# Fitting a minibinder to nucleoid-associated protein E6I53_00730

How does a small protein grip a surface made largely of flexible side chains? This site on nucleoid-associated protein E6I53_00730 mixes oily methionines and leucines with polar side chains and exposed loop backbone. A binder has to cover the nonpolar surface while leaving polar groups access to water or a new hydrogen-bond partner.

Target sequence: MLRQVQQMQGRMEKLQKDLEHENVEASAGGGAVTAVVSGTQKIVSVRIEADAASDVEMLQDLVVAAVNEAIEKSKQMASDKMQALTSGLGLPPGLL

Starting minibinder, 69 residues long: SNAPVNLTPEEREGLIILLIAMINRKPQYFSEEQLEALREILEKLERGEEVTEDEIQKFREALRAVFHN

Backbone model:
Amino acid sequence: MLRQVQQMQGRMEKLQKDLEHENVEASAGGGAVTAVVSGTQKIVSVRIEADAASDVEMLQDLVVAAVNEAIEKSKQMASDKMQALTSGLGLPPGLL
Amino acid sequence: SNAPVNLTPEEREGLIILLIAMINRKPQYFSEEQLEALREILEKLERGEEVTEDEIQKFREALRAVFHN
Repeated sequence: MLRQVQQMQGRMEKLQKDLEHENVEASAGGGAVTAVVSGTQKIVSVRIEADAASDVEMLQDLVVAAVNEAIEKSKQMASDKMQALTSGLGLPPGLL
Repeated sequence: SNAPVNLTPEEREGLIILLIAMINRKPQYFSEEQLEALREILEKLERGEEVTEDEIQKFREALRAVFHN
């Protein structure tokens, strides 16, 4: 029990550090806006093409779309890594 | 729902290992209320008591919170 707990603590710490440094990205408007989000769902950057800056209301919508999609990709990446972690404990898929 | 979740002995042990590992992480990942809920679930699992679907959902939410900050 103690060794298994210590091994799991180490795996969780490594997973946290991996997520902090791994990024995903998503774009909207055919590349007019690109958002980059970390594995811990922190917004890392937003890039806006100069052509997109002429219509503020459309730009606002594209930023929301790109950021939300990047956040969803980040959640999926974290979920996949968590599933790998829990499967190593013999837990069935979908329990957690 | 408060319906019981059916766990094999191996699944129960895996959840206990994971819960202890989660609780032993830095306290900034959990509120005091979350920590109390996790400890209650851990005690039930260690006693061989059934856990409910609602308790598994709280566990699931806490596990995901470990990796959001």

Every structure and outcome here is predicted by computation, and none is measured. Each design is made from, and compared with, the best one so far, called the parent.

## 1. I56L

Is I56L predicted to bring a gain, a loss or no change? No change. Binder position 56, in helix 3, only grazes target Leu95 and Leu96 with either side chain, so the swap probably has little to act on. The starting design remains the parent.

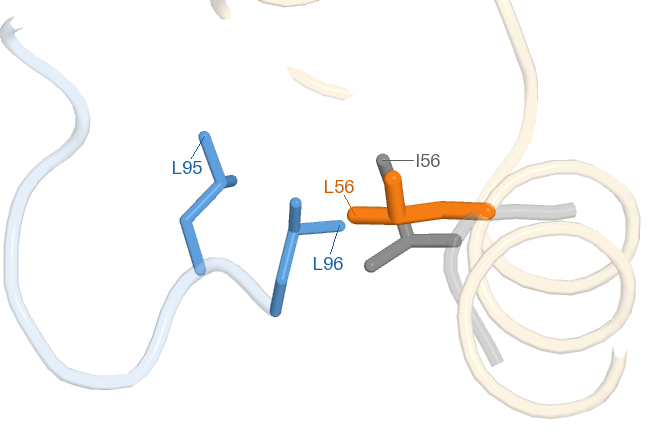
I56L beside target Leu95 and Leu96, with the old side chain gray, the new one orange and the target residues blue. The close-ups each come from a single predicted structure, whose polar contacts are dashed; the description keeps to bonds found in a majority of the models.

## 2. Y29W

Does Y29W compromise predicted recognition of the target? Yes, recognition suffers. Binder Tyr29, in a loop, has no consistent partner on the target. Tryptophan reaches target Gln16, but binder Phe67 loses that residue, and binder Leu63 loses target Leu96. The larger ring may disrupt existing packing, and it is dropped.

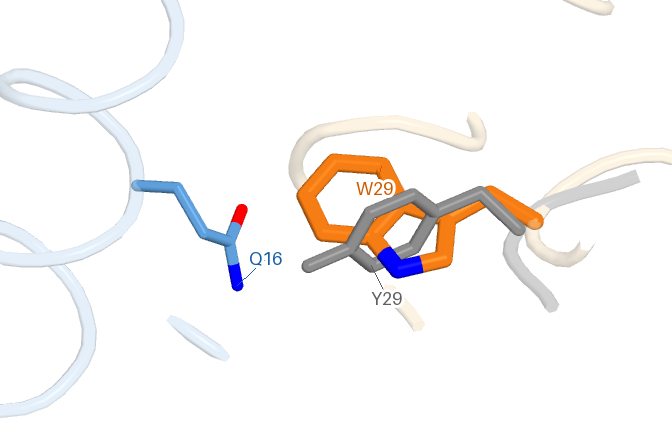
Y29W beside target Gln16.

## 3. E11R

Would E11R help or hurt the modelled interaction? Hurt. Binder Glu11, in helix 1, rests against target Pro92. Arginine keeps that contact and hydrogen-bonds to the backbone of target Gly90. However, binder Leu15 loses target Leu95 and Leu96, and binder Leu18 loses target Leu89, which probably outweighs the new bond. The parent stands.

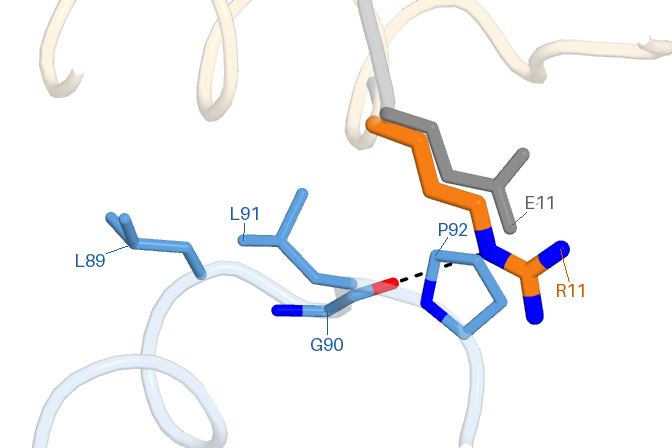
E11R with target Leu89, Gly90, Leu91 and Pro92.

## 4. R60F

Would R60F be worth keeping? No, predicted binding declines. Binder Arg60, in helix 3, lies against target Leu96 and hydrogen-bonds to the backbone of target Leu95. Phenylalanine touches both leucines but cannot donate that bond, and binder Leu15 and Ile17 also lose contacts. Extra nonpolar surface seems a poor trade here.

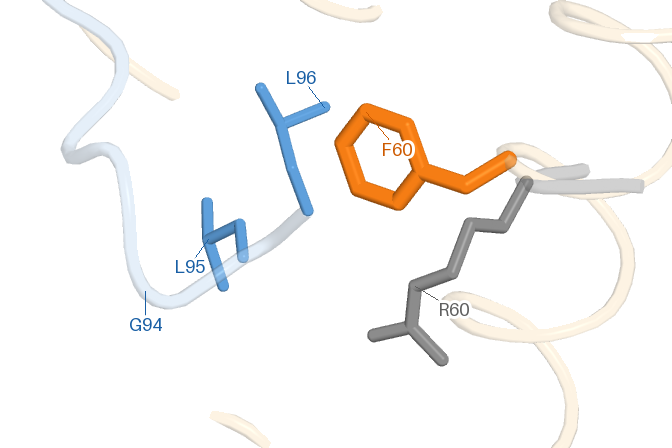
R60F with target Gly94, Leu95 and Leu96.

## 5. E11V

Does E11V raise predicted binding? It does. Valine sits against target Pro92 just as glutamate does, so the contacts do not explain the gain. One possibility is that an uncharged side chain is easier to shield from water beside this nonpolar loop. E11V joins the parent.

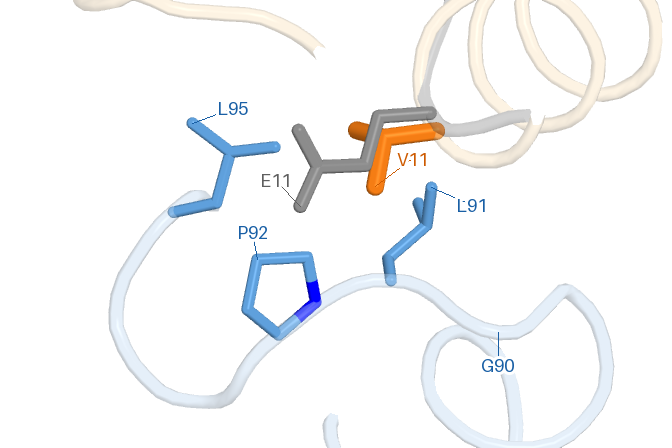
E11V with target Gly90, Leu91, Pro92 and Leu95.

## 6. L63Y

Is the L63Y design expected to bind less or more avidly than the parent? More avidly. Binder Leu63, in helix 3, touches target Met82 and Leu96. Tyrosine keeps both, adds target Thr86 and hydrogen-bonds to the Met82 backbone, so its ring and hydroxyl both appear useful. Binder His68 also trades its hydrogen bond with target Gln41 for one with Gln16. L63Y is carried forward.

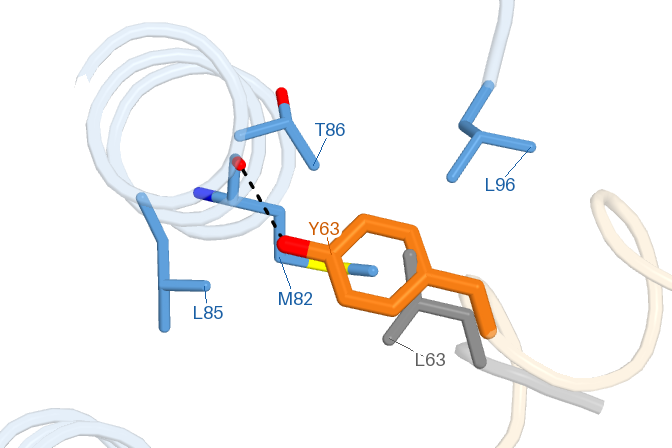
L63Y with target Met82, Leu85, Thr86 and Leu96.

## 7. E13N

Gain, loss or no change from E13N? No change is predicted. Binder position 13, in helix 1, hardly reaches target Met1 and Gln4 before or after, which suggests its charge matters little. The mutation is set aside.

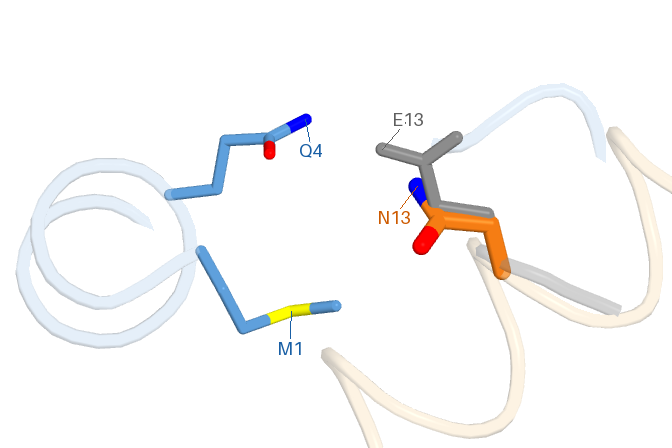
E13N near target Met1 and Gln4.

## 8. R25Q

Does R25Q compromise recognition? No, predicted recognition is about the same. Binder Arg25, in helix 1, touches target Met12 and forms a salt bridge with target Glu13. Glutamine instead lies against target Gln9 and Glu13 and hydrogen-bonds to the Gln9 backbone. Elsewhere, packing is gained and hydrogen bonds are lost. The exchanges seem to cancel, and the parent stays.

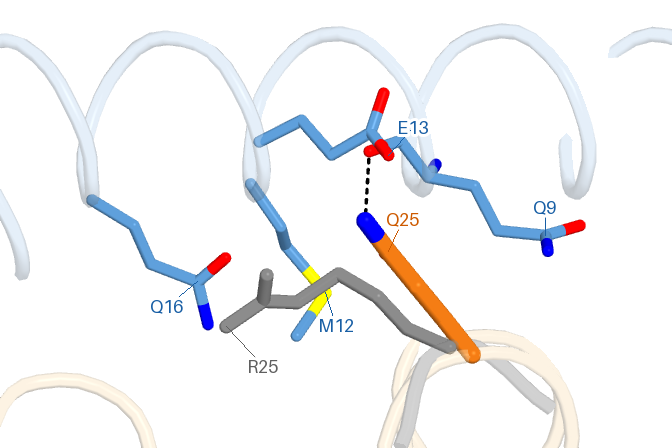
R25Q with target Gln9, Met12, Glu13 and Gln16.

## 9. R25G

Would R25G help or hurt the computed interaction? Help. Glycine gives up the arginine's contacts and merely brushes target Gln9. Neighbouring binder Lys26 now makes the salt bridge with target Glu13, and also touches and hydrogen-bonds to target Gln16. Glycine may give the lysine room or backbone freedom, offsetting some contacts lost elsewhere. The parent becomes E11V+R25G+L63Y.

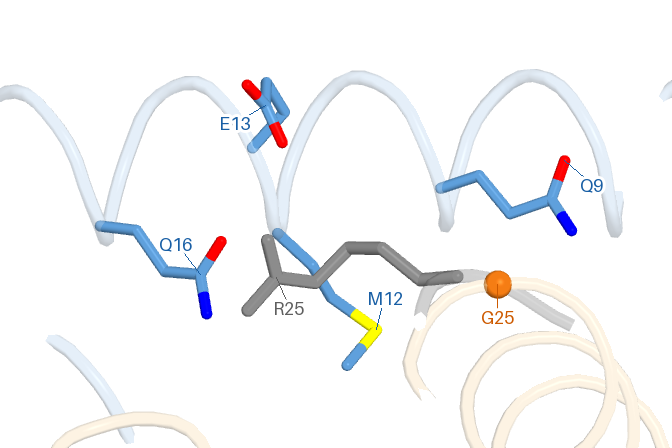
R25G with target Gln9, Met12, Glu13 and Gln16.

## 10. F67N

Would F67N be worth adopting? No, predicted binding falls sharply. Binder Phe67, in helix 3, nestles among target Met12, Leu15, Gln16, Leu19 and Met82. Asparagine touches only target Ala78 and Met82, and binder Lys26 loses its salt bridge. A short amide is probably ill suited to this mostly oily patch.

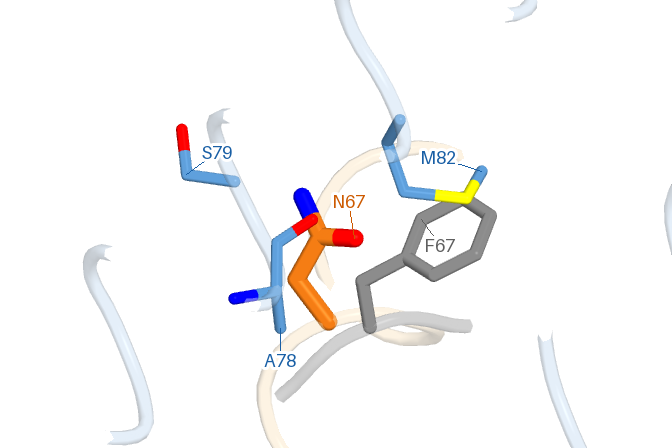
F67N with target Ala78, Ser79 and Met82, the old binder superimposed on the new pose.

## 11. Y63L

Does Y63L raise predicted binding? No, it lowers it. Leucine still touches target Met82 and Leu96, but forfeits target Thr86 and the backbone hydrogen bond. This reversal of design 6 indicates that tyrosine still contributes with R25G present, so binder Tyr63 stays.

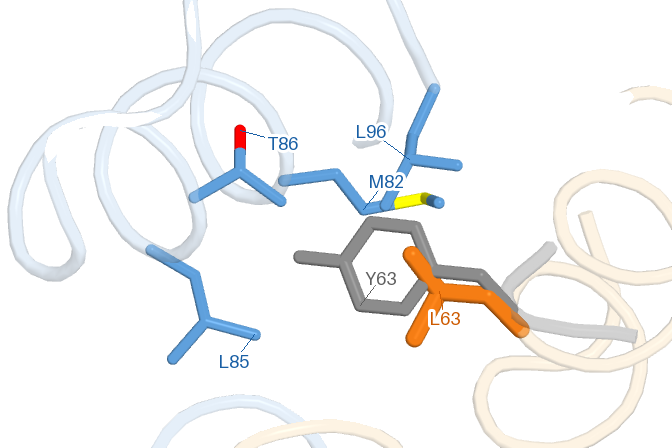
Y63L with target Met82, Leu85, Thr86 and Leu96.

## 12. L18N

Is the L18N design expected to bind less or more avidly? Far less avidly. Binder Leu18, in helix 1, bridges target Met8 and Leu89. With asparagine, the binder cannot be placed reliably on the target, so there are no new contacts to interpret. Burying an amide between nonpolar residues is a plausible cost. Leucine is retained.

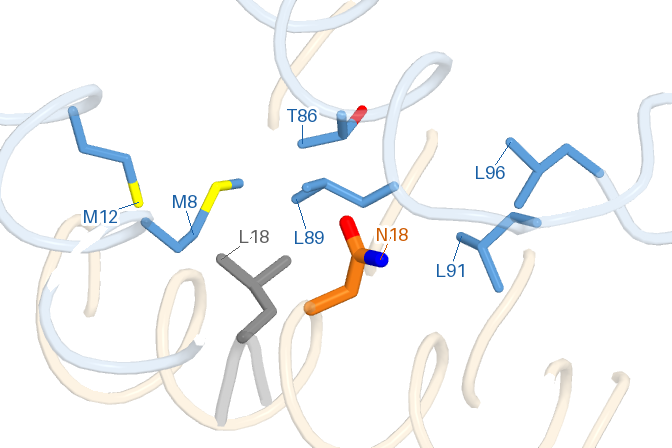
L18N with target residues including Met8, Met12 and Leu89.

## 13. V11Y

Does V11Y bring a predicted gain, a loss or no change? No change. Tyrosine keeps valine's contact with target Pro92 and adds Leu91, while binder Ile56 loses target Leu95. Across the residues tried here, being uncharged appears to matter more than size. The parent keeps valine.

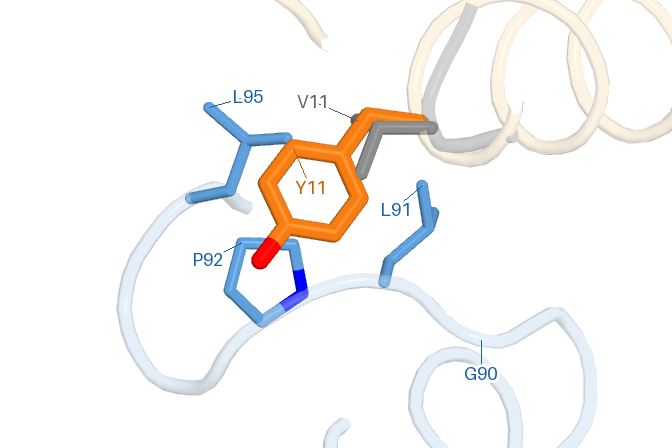
V11Y with target Gly90, Leu91, Pro92 and Leu95.

## 14. F67S

Does F67S compromise modelled recognition? Yes, severely. Of the phenylalanine's partners, serine retains only target Met82. Binder Leu18 and Met22 lose packing too, suggesting that removing the ring unsettles helix 1's contacts as well. The mutation is dropped.

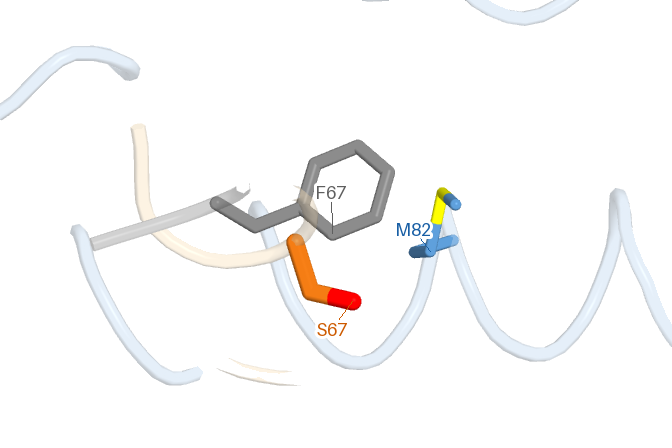
F67S with target Met82, the old binder superimposed on the new pose.

## 15. F67Q

Would F67Q help or hurt the predicted interaction? Hurt, by a wide margin. Glutamine is longer than asparagine or serine, yet it touches only target Met82, and binder Lys26 loses its salt bridge and hydrogen bond. Length apparently cannot replace a broad nonpolar face. The parent stands.

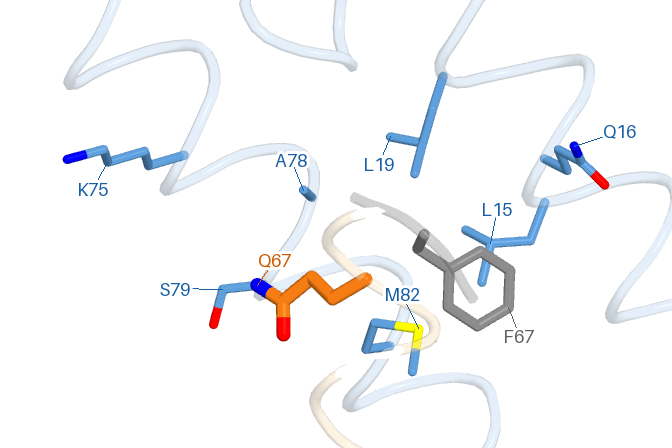
F67Q with target residues including Leu15, Gln16, Leu19 and Met82.

## 16. F67Y

Would F67Y be worth keeping? No, predicted binding drops steeply. Tyrosine preserves the ring and its contacts with target Met12 and Met82, but loses target Leu15, Gln16 and Leu19. The added hydroxyl may lack room or a hydrogen-bond partner, unlike that of binder Tyr63.

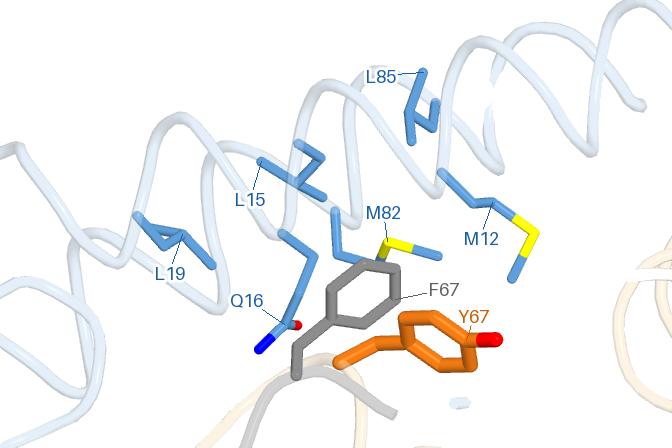
F67Y with target residues including Met12, Leu15, Leu19 and Met82.

## 17. A21W

Does A21W raise computed binding? No, it lowers it greatly. Binder Ala21, in helix 1, sits against target Met8. Tryptophan instead touches target Gln9, Met12 and Glu13, hydrogen-bonding to the last. Meanwhile binder Ile16 and Ile17 lose target Met1, and Ile17 loses target Gln4. The bulky ring may lever the helices apart, and alanine stays.

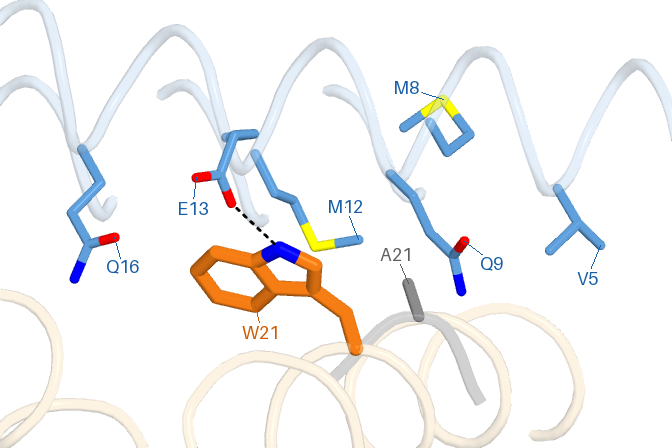
A21W with target residues including Met8, Gln9, Met12 and Glu13.

## 18. G14F

Is the G14F design predicted to bind less or more avidly? Far less avidly. Binder Gly14, in helix 1, only skims target Leu89 and Leu91. Phenylalanine yields no trustworthy arrangement of the complex, so crowding is a likely but unconfirmed cause. Light contact need not mean spare room. The parent is unchanged.

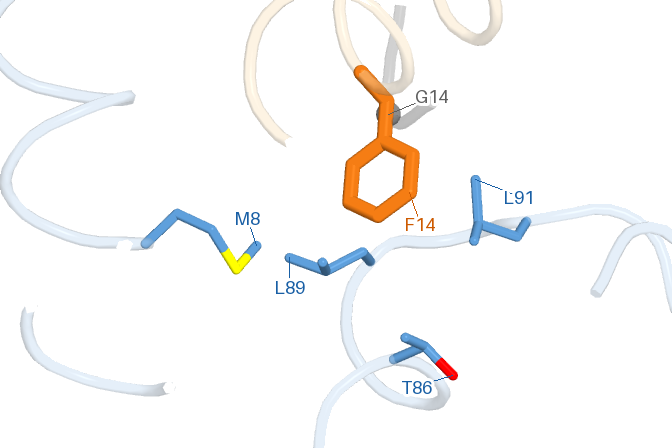
G14F with target Met8, Thr86, Leu89 and Leu91.

## The final design and what the target favors

The best design is E11V+R25G+L63Y. Its interface is confidently modelled, and it is predicted to bind far better than the start.

Final sequence: SNAPVNLTPEVREGLIILLIAMINGKPQYFSEEQLEALREILEKLERGEEVTEDEIQKFREAYRAVFHN

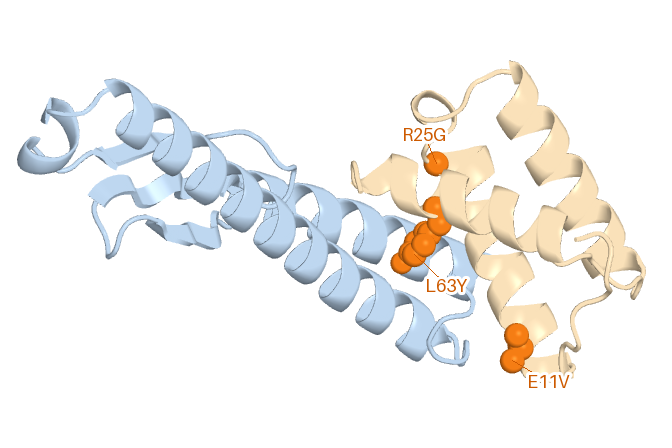
The final complex, with the target pale blue, the binder pale orange and the side chains changed by E11V+R25G+L63Y as orange spheres.

The predictions favor a nonpolar core supplied by the binder's first and third helices. Binder Phe67 meets the patch around target Met12, Leu15, Leu19 and Met82. Binder Leu18 spans target Met8 and Leu89, while binder Leu15 and Ile17, untested here, extend the packing.

Around that core, they favor polar groups with partners: binder Tyr63 and Arg60 bond to the target backbone, and binder Lys26 pairs with target Glu13 when binder position 25 is glycine. Binder position 11 does best with an uncharged residue such as valine or tyrosine.

They disfavor an amide at binder position 18 and every polar replacement tried at 67, even tyrosine. They also argue against large rings in place of binder Gly14 or Ala21, tryptophan at 29, phenylalanine at 60 and arginine at 11.